The target is a tail assembly chaperone from Janthinobacterium, and the sequence shown may be only one domain of it. The binder is a 73-residue minibinder.

Target sequence: MMHTRYSPTTGNFYPFDLAYPNGLPADVIEVSQEDFAAVLQRPPGHSFAFLDGELAISAPEPEPYAQVAQAYLDSVRTKRDQILNRLSGIGFAAVEEADQRTVQAVLVTRQALLDITEVPAVLAATHADALKQAVNAAYQHIVAQAPAALLGVFPPGEL
Starting binder sequence: SEVLRRHKREALEGMAEPDFEGTPEELARELAEAEDPMALLSDYQRVVLKAYSERTSIEPEPLLELIIKEFAQ

A model of the two together, with the target as the first chain:
């Protein structure tokens, strides 16, 4: 039977297969494998709690995370597409000049930008602050990896 | 469980993808050799780990240790 421990005070799980040199919270409860799986599989934006040892999964506040995330990611896509338009201009010129190094850099950067709303941290996010942090981290990484010839396509700051 | 293993795998793949040349398992092995694997993570890798830490409600350091234990074979 694979199961875990949970502390209502800390809000965290404490799996049995780790050592805890500083000890565990005094209030840990054992959680069945079934309840742990239910927590892990809860819909995006849903919270959980253990009340008297029983799992409760709750829908988010009135504006569901899915709607907030979709609105935010749509705004990200709009800004991304403006960058892609500028990037396409550089790519077209590089093709006409047979500048294969710049063509490859455009293709790599374009793909990274297209993927920005699907990076692992974005897919894992469960609330708006985490989602925005994930997108910003991915964007700054794309900018940092881009060669100097492409930097003019990126507006300063965050998306 | 299979669900937790999937989250751990996804976190590891996300931490490897941007900068690491090799398989996710090779990243896990490199982290397993470190005295302080958390200190080796880039800022982006920390964001990935934190996102999955929040999803699973396992703190980042224990979560990373679980990832290393499972995938550094």
């Amino acid at each position: 039977m694979m199961h875990t421990r949970y502390s209502p005070t800390t809000g965290n799980f404490y799996p049995f297969d780790l050592a805890y040199p500083n000890g565990l919270p005094a209030d840990v409860i054992e959680v069945s494998q079934e309840d742990f799986a239910a927590v892990l599989q809860r819909p995006p934006g849903h919270s959980f709690a253990f009340l008297d040892g029983e799992l409760a999964i709750s829908a988010p506040e009135p504006e569901p995370y899915a709607q907030v995330a979709q609105a935010y990611l749509d705004s990200v896509r709009t800004k991304r597409d403006q960058i892609l338009n500028r990037l396409s201009g550089i790519g077209f010129a590089a093709v006409e000049e047979a500048d294969q190094r710049t063509v490859q850099a455009v293709l790599v950067t374009r793909q990274a930008l297209l993927d920005i709303t699907e990076v692992p941290a974005v897919l894992a996010a469960t609330h708006a602050d985490a989602l925005k942090q994930a997108v910003n981290a991915a964007y700054q990484h794309i900018v940092a990896q881009a060669p100097a010839a492409l930097l003019g396509v990126f507006p300063p700051g965050e998306l | 469980s299979e669900v937790l293993r999937r989250h751990k795998r996804e976190a590891l793949e996300g931490m490897a993808e941007p900068d690491f040349e090799g398989t996710p398992e090779e990243l896990a092995r490199e982290l397993a050799e470190a005295e302080d694997p958390m200190a080796l993570l880039s800022d982006y890798q920390r964001v990935v780990l934190k996102a999955y830490s929040e999803r699973t409600s396992i703190e980042p350091e224990p979560l990373l240790e679980l990832i290393i234990k499972e995938f550094a074979q």

All structures and outcomes here are computed by a prediction model; nothing was measured in an assay.

The starting binder faced two regions of the target. The first combines a helix carrying F36, L40 and Q41, strand residues N12, F13 and F48, and loop residues P15, D17, L18 and R42. It is largely greasy, with polar backbone groups at its edges. Binder helix 1 reached it through V3, L4 and H7, the end of helix 3 through R55 and T56, the next loop through S57 and E59, and helix 4 through E65, L66 and K69. The second region lies between target residues P120 and H141 and is rich in alanine. It met P18 and D19 from a binder loop and Y44, V47, A51, Y52 and E54 from helix 3.

Each variant below was built on the running best, which at first is the starting design.

## Variant 1: E54Q, I58E, K69E

E54, on binder helix 3, hydrogen-bonded to target H127. I58, in the loop after that helix, made slight contact with F13, P15 and F36. K69, on helix 4, used its side chain to hydrogen-bond to the backbone of D17. The substitutions removed one negative charge and added two.

This variant was predicted to bind far worse, and the running best was kept. The model did not settle on a reliable placement, so no new contacts can be read. A likely factor is charge: E58 would face greasy residues, and E69 would sit near the acidic D17. The three effects cannot be separated.

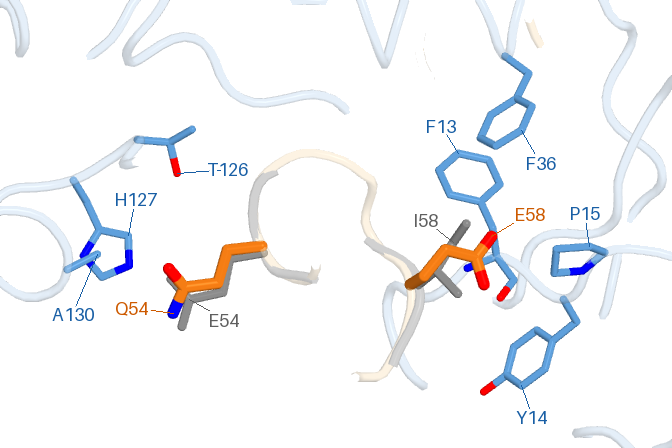
E54Q and I58E laid onto the earlier design's pose, old side chains gray and new ones orange, with target residues F13, Y14, P15, F36, T126, H127 and A130 in blue. Here and below, any dashes link polar atoms that lie close in one sampled model; only those that persist from model to model count as bonds in the text.

## Variant 2: A51E, L66I

A51, on helix 3, rested against target A121. L66, on helix 4, sat against P15 and L18. One substitution put a charge in place of a small side chain; the other exchanged two greasy residues of equal size.

The variant scored about level with the running best in the prediction, which stayed unchanged. E51 had no lasting contact with the target, and I66 kept L18 but not P15. Elsewhere, H7 lost its hydrogen bond to the backbone of L40, P18 its contact with H141, and Y44 its contact with A137. I66 probably remained acceptable because it is still greasy.

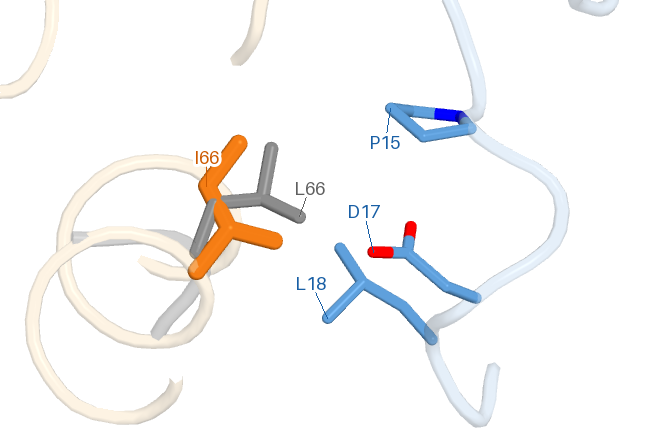
L66I, with target residues P15, D17 and L18.

## Variant 3: T56S

T56, at the end of helix 3, packed against target L40. Serine keeps the hydroxyl but drops a methyl group.

No real change in binding was predicted, and the running best stood. S56 made only light contact with F13, F36 and L40. V3 gained A37 and R55 gained packing on R42, while H7 lost its hydrogen bond to the backbone of L40. The small loss of greasy surface at position 56 was perhaps offset by these shifts.

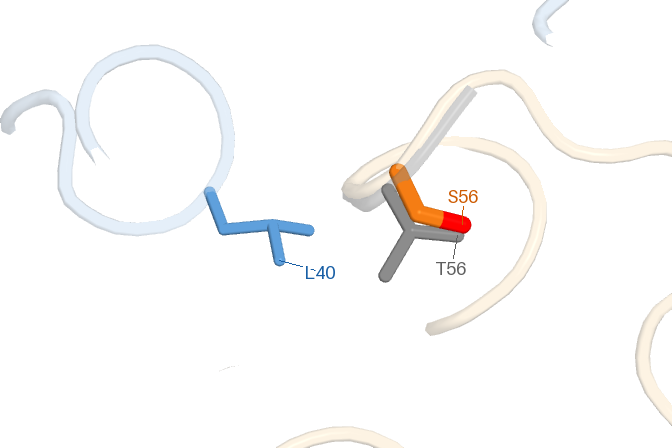
T56S, with target residue L40.

## Variant 4: L66K, K69R

Both positions are on helix 4. L66 packed on P15 and L18, and the K69 side chain hydrogen-bonded to the backbone of D17. The first substitution brought a positive charge; the second kept one.

This was a poorer predicted binder than the running best, so neither change was carried forward. Yet K66 still lay against P15 and L18 and added a salt bridge with D17, and R69 kept the hydrogen bond to the D17 backbone. The contacts alone do not account for the loss. One possible cost is placing a charged residue among greasy ones.

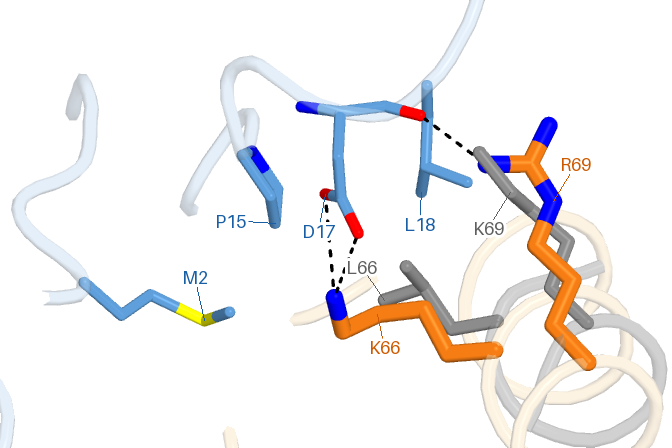
L66K and K69R, with target residues M2, P15, D17 and L18.

## Variant 5: V48L, T56F

V48, on helix 3, only brushed A121, while T56 packed on L40. Both substitutions enlarged a side chain, and the second introduced an aromatic ring.

The variant was predicted to bind worse, and the running best remained in place. Neither new residue was placed with confidence. Phenylalanine may be too bulky for position 56, but V48L changed at the same time and could share the blame.

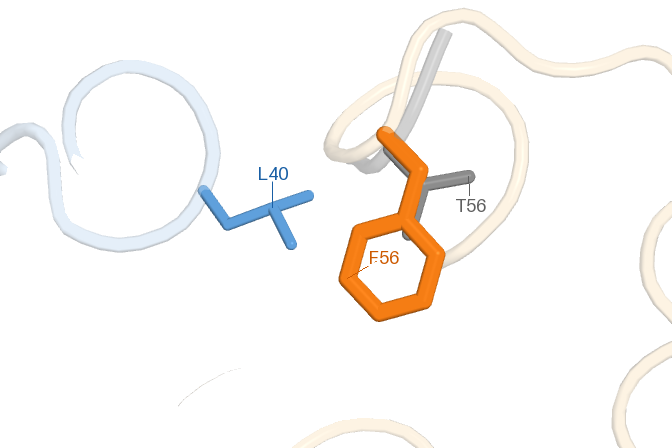
T56F, with target residue L40.

## Variant 6: L4D, A51T

L4, on helix 1, packed on F36 and L40 of the target. A51, on helix 3, touched A121. Here a greasy residue became acidic and a small one became slightly larger and polar.

The prediction fell far below the running best, which was retained. Neither new side chain had a dependable position. The likely main problem is a negative charge where L4 had met two greasy residues. A different change at position 51, A51E, had been tolerated in variant 2, but that does not prove A51T harmless.

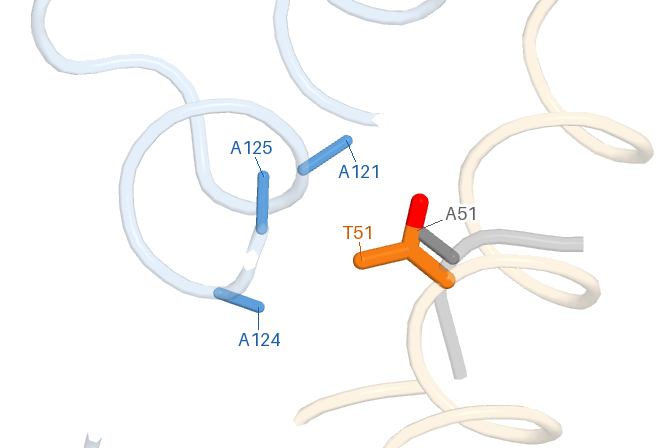
A51T, with target residues A121, A124 and A125.

## Variant 7: P18T, T56V

P18, in the loop after helix 1, packed on H141, and T56 packed on L40. Valine is close to threonine in size but lacks its hydroxyl.

Predicted binding was about the same, and the running best did not change. T18 still met H141, and V56 still met L40. Similar size and preserved contacts plausibly explain the flat result.

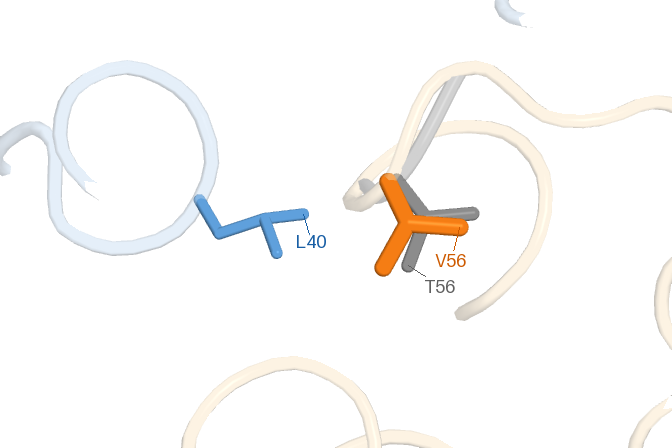
T56V, with target residue L40.

## Variant 8: V3I

V3, near the start of helix 1, packed on L40 and Q41. Isoleucine is greasy too, with one more carbon.

The variant scored neither clearly above nor clearly below the running best in the prediction, and was not adopted. I3 held both contacts and added A37. The extra carbon probably supplied that reach, but on its own it brought no clear predicted gain.

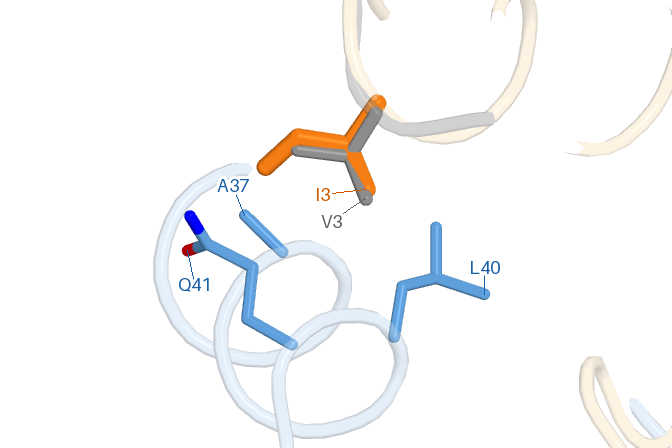
V3I, with target residues A37, L40 and Q41.

## Variant 9: L66F

L66 packed on P15 and L18. Phenylalanine is greasy as well, but larger and aromatic.

This single substitution was predicted to bind worse, so leucine stayed. F66 touched more of the target, adding M2 and D17 to P15 and L18. Elsewhere, K50 gained a hydrogen bond to Q133 while V47 lost its packing there. More contacts did not mean a better prediction; the ring's bulk may carry a cost that the contact list does not show.

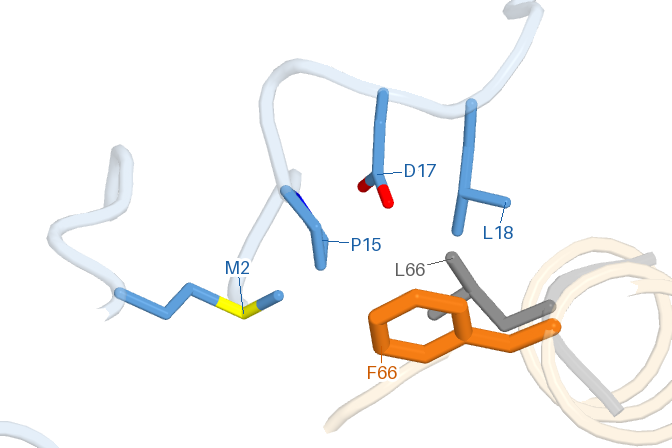
L66F, with target residues M2, P15, D17 and L18.

## Variant 10: E13D, P62D

E13, on helix 1, had no lasting contact with the target. P62, at the start of helix 4, made slight contact with L18. The first substitution shortened an acidic side chain; the second replaced a proline with an acidic residue.

The variant was predicted to bind better and became the running best. D13 still touched nothing, whereas D62 packed on L18 and Y20 and hydrogen-bonded to Y20. The new polar contact is the likelier source of the gain, although E13D was never tried separately.

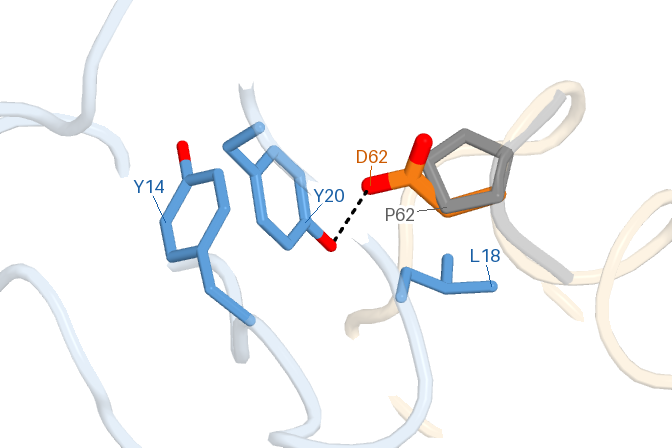
P62D, with target residues Y14, L18 and Y20.

## Variant 11: E65L

E65, on helix 4, packed on L18. Leucine removes the charge and offers a greasy surface.

Predicted binding hardly moved, and the running best kept E65. L65 also packed on L18. With the same contact present either way, the charge seems to matter little here.

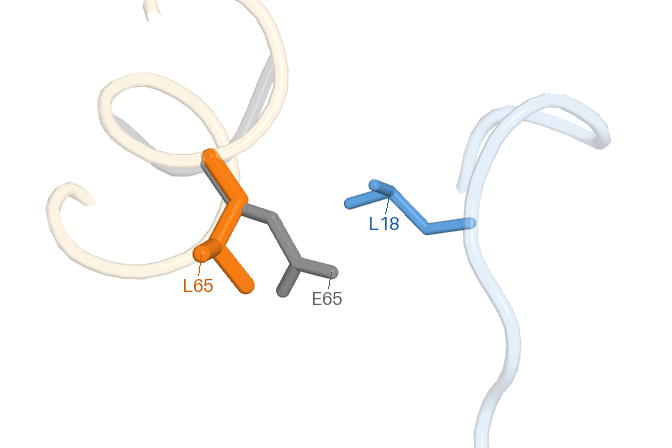
E65L, with target residue L18.

## Variant 12: V3I, S57N

V3 packed on L40 and Q41. S57, in the loop after helix 3, packed on F13 and F48 and shared a backbone-to-backbone hydrogen bond with F13. Asparagine is larger than serine and carries an amide.

The pair was a poorer predicted binder, and the running best was unchanged. I3 again added A37. N57 kept every serine contact and added a side-chain hydrogen bond to the backbone of G11. Y52 gained a hydrogen bond to the P120 backbone, but R55 lost its own backbone hydrogen bond to R42. That loss may have contributed; the contacts otherwise look favorable and do not explain the drop.

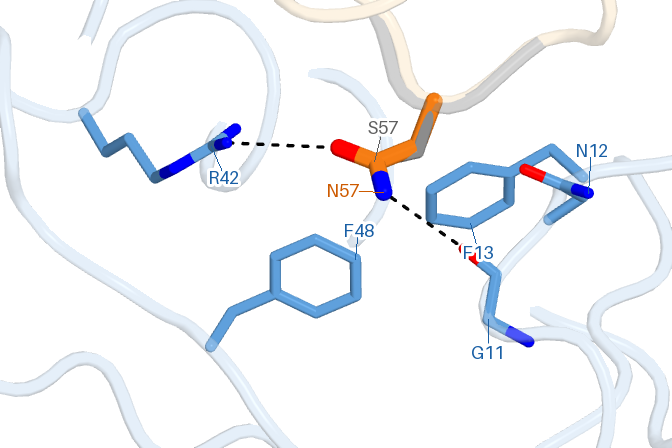
S57N, with target residues G11, N12, F13, R42 and F48.

## Variant 13: G14Q, T56M, S57I

G14, on helix 1, made only faint contact with P120. T56 packed on L40, and S57 met F13 and F48 as before. All three substitutions added bulk, two of them greasy.

The prediction came out about even, leaving the running best in place. The binder's pose shifted. Q14 made no lasting contact, and M56 lightly touched F13, F36 and L40. I57 kept the backbone bond to F13 and packed on F13, L40 and F48, while I58 gained F13. Against that, V47 lost A137, Y52 lost A124, and R55 lost its hydrogen bond to the L40 backbone. Gains and losses may have cancelled.

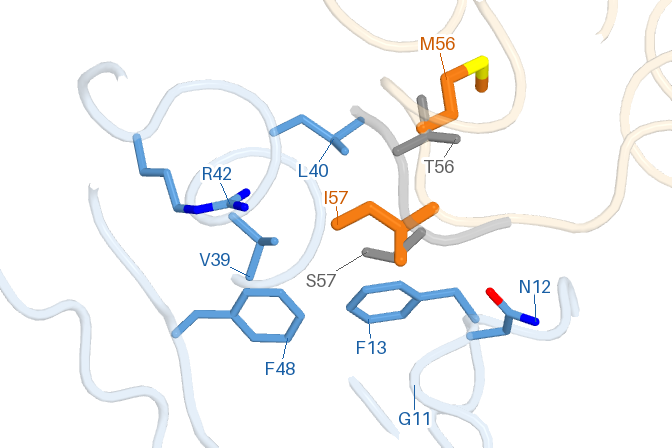
S57I and T56M, with target residues G11, N12, F13, V39, L40, R42 and F48.

## Variant 14: V3Y, H7Y, D62M

V3 packed on L40 and Q41. H7 packed on L40 and hydrogen-bonded to its backbone. D62 packed on L18 and Y20 and hydrogen-bonded to Y20. Two substitutions brought in tyrosines, and the third swapped an acid for a greasy chain.

The variant was predicted to bind worse and was set aside. Y3 and Y7 reproduced the contacts of the residues they replaced. M62 packed on Y14, L18 and Y20 but had no hydrogen bond to Y20. L4 lost L40, and L66 lost P15 and D17. The missing polar contact at 62 is one plausible cause among three changes.

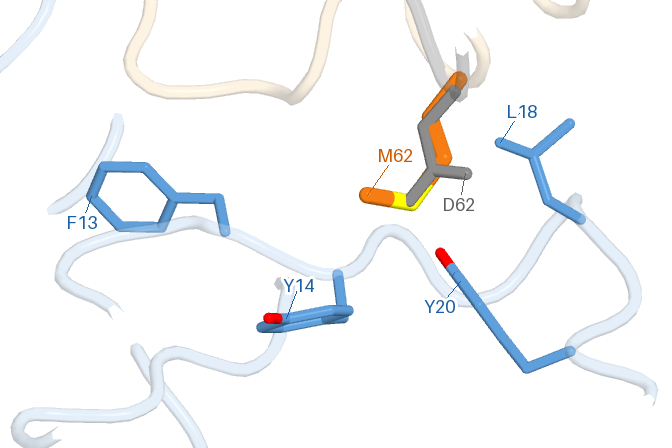
D62M, with target residues F13, Y14, L18 and Y20.

## Variant 15: V3I, Y44S, S57N

This variant repeated the two substitutions of variant 12 on the same running best and added a third. Y44, on helix 3, packed on A137 and A138; serine is much smaller and polar.

The combination was predicted to bind better and became the running best. I3 and N57 made the same contacts as in variant 12, while S44 touched nothing lasting. V47 lost A137, Y52 lost A124, and R55 lost its backbone hydrogen bond to R42. Since only Y44S separates the two variants, it made the difference in this setting. The contacts do not show why.

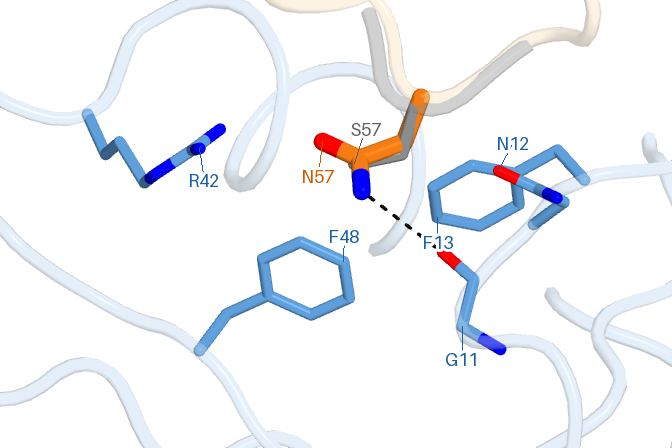
S57N, with target residues G11, N12, F13, R42 and F48.

## Variant 16: H7I

In this running best, H7 on helix 1 only grazed L40. Isoleucine replaces its polar ring with a branched greasy chain.

This substitution, made alone, scored above the running best in the prediction and was carried forward. I7 packed firmly on L40. A greasy side chain probably suits greasy L40 better than histidine does.

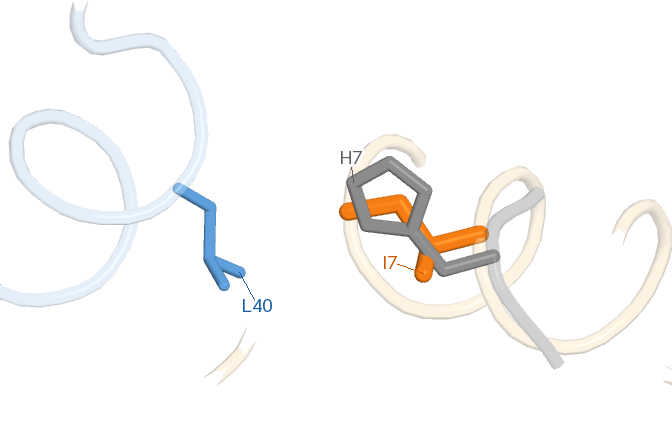
H7I, with target residue L40.

## Variant 17: T56W, K69N

T56 packed on L40, and the K69 side chain hydrogen-bonded to the D17 backbone. One substitution installed the largest aromatic residue; the other shortened a charged chain to a neutral one.

The result was a far worse predicted binder, and the running best was retained. W56 still packed on L40, but N69 made only slight contact with L18 and lost the bond to D17. That loss is a reasonable suspect, though tryptophan's bulk may also count.

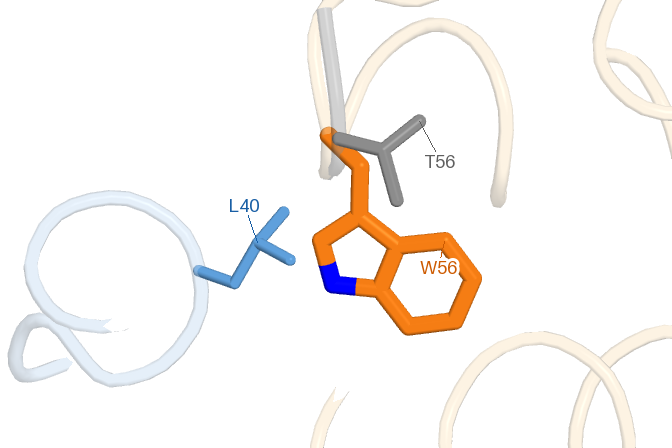
T56W, with target residue L40.

## The final design

The last running best, from variant 16, is the overall best. It differs from the start by V3I, H7I, E13D, Y44S, S57N and P62D, and is predicted to bind far better than the starting design.

Final binder sequence: SEILRRIKREALDGMAEPDFEGTPEELARELAEAEDPMALLSDSQRVVLKAYSERTNIEPEDLLELIIKEFAQ

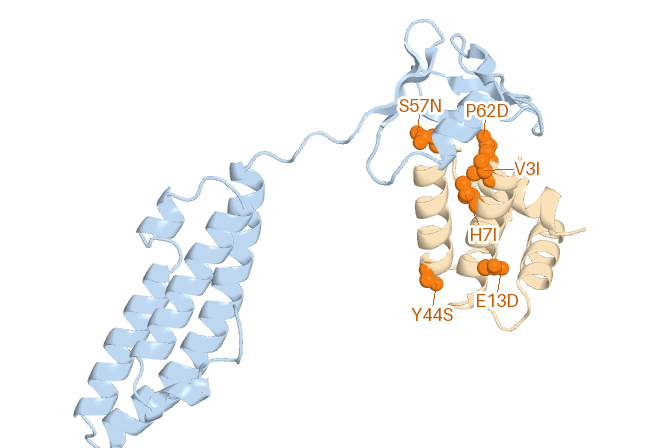
The whole final complex, target pale blue and binder pale orange, with the side chains that differ from the start as orange spheres.

## What this target wants from a binder

The predictions favor a greasy face on helix 1, where I3, L4 and I7 cover A37, L40, Q41 and F36. Isoleucine at 7 has the clearest support, having helped alone. At 3, valine and isoleucine were equivalent when compared directly. An acid at 4 is best avoided, though it was tried only alongside A51T.

Position 56 favors a small or medium side chain against L40: serine and valine were tolerated, as was methionine in a mixed variant. Both variants with a large aromatic there did poorly, each with a second change. In the next loop, N57 bonds to the G11 backbone and packs on F13 and F48, but its own value is unsettled. E59, never varied, hydrogen-bonds to N12 and Y14.

On helix 4, an acid at 62 can pack on L18 and Y20 and hydrogen-bond to Y20. Position 66 favors a medium greasy residue against P15 and L18; phenylalanine did worse alone, and lysine did worse alongside K69R. Position 69 favors a long, positively charged chain that reaches the D17 backbone. Both variants that replaced it with glutamate or asparagine fell far behind, though other changes came with them. Position 65 accepts glutamate or leucine.

The final interface has no steady contacts left with the P120 to H141 region, so the predictions favor spending effort on the first region. They also caution against counting contacts: F66 gained some and did worse, while S44 gave some up in a variant that did better.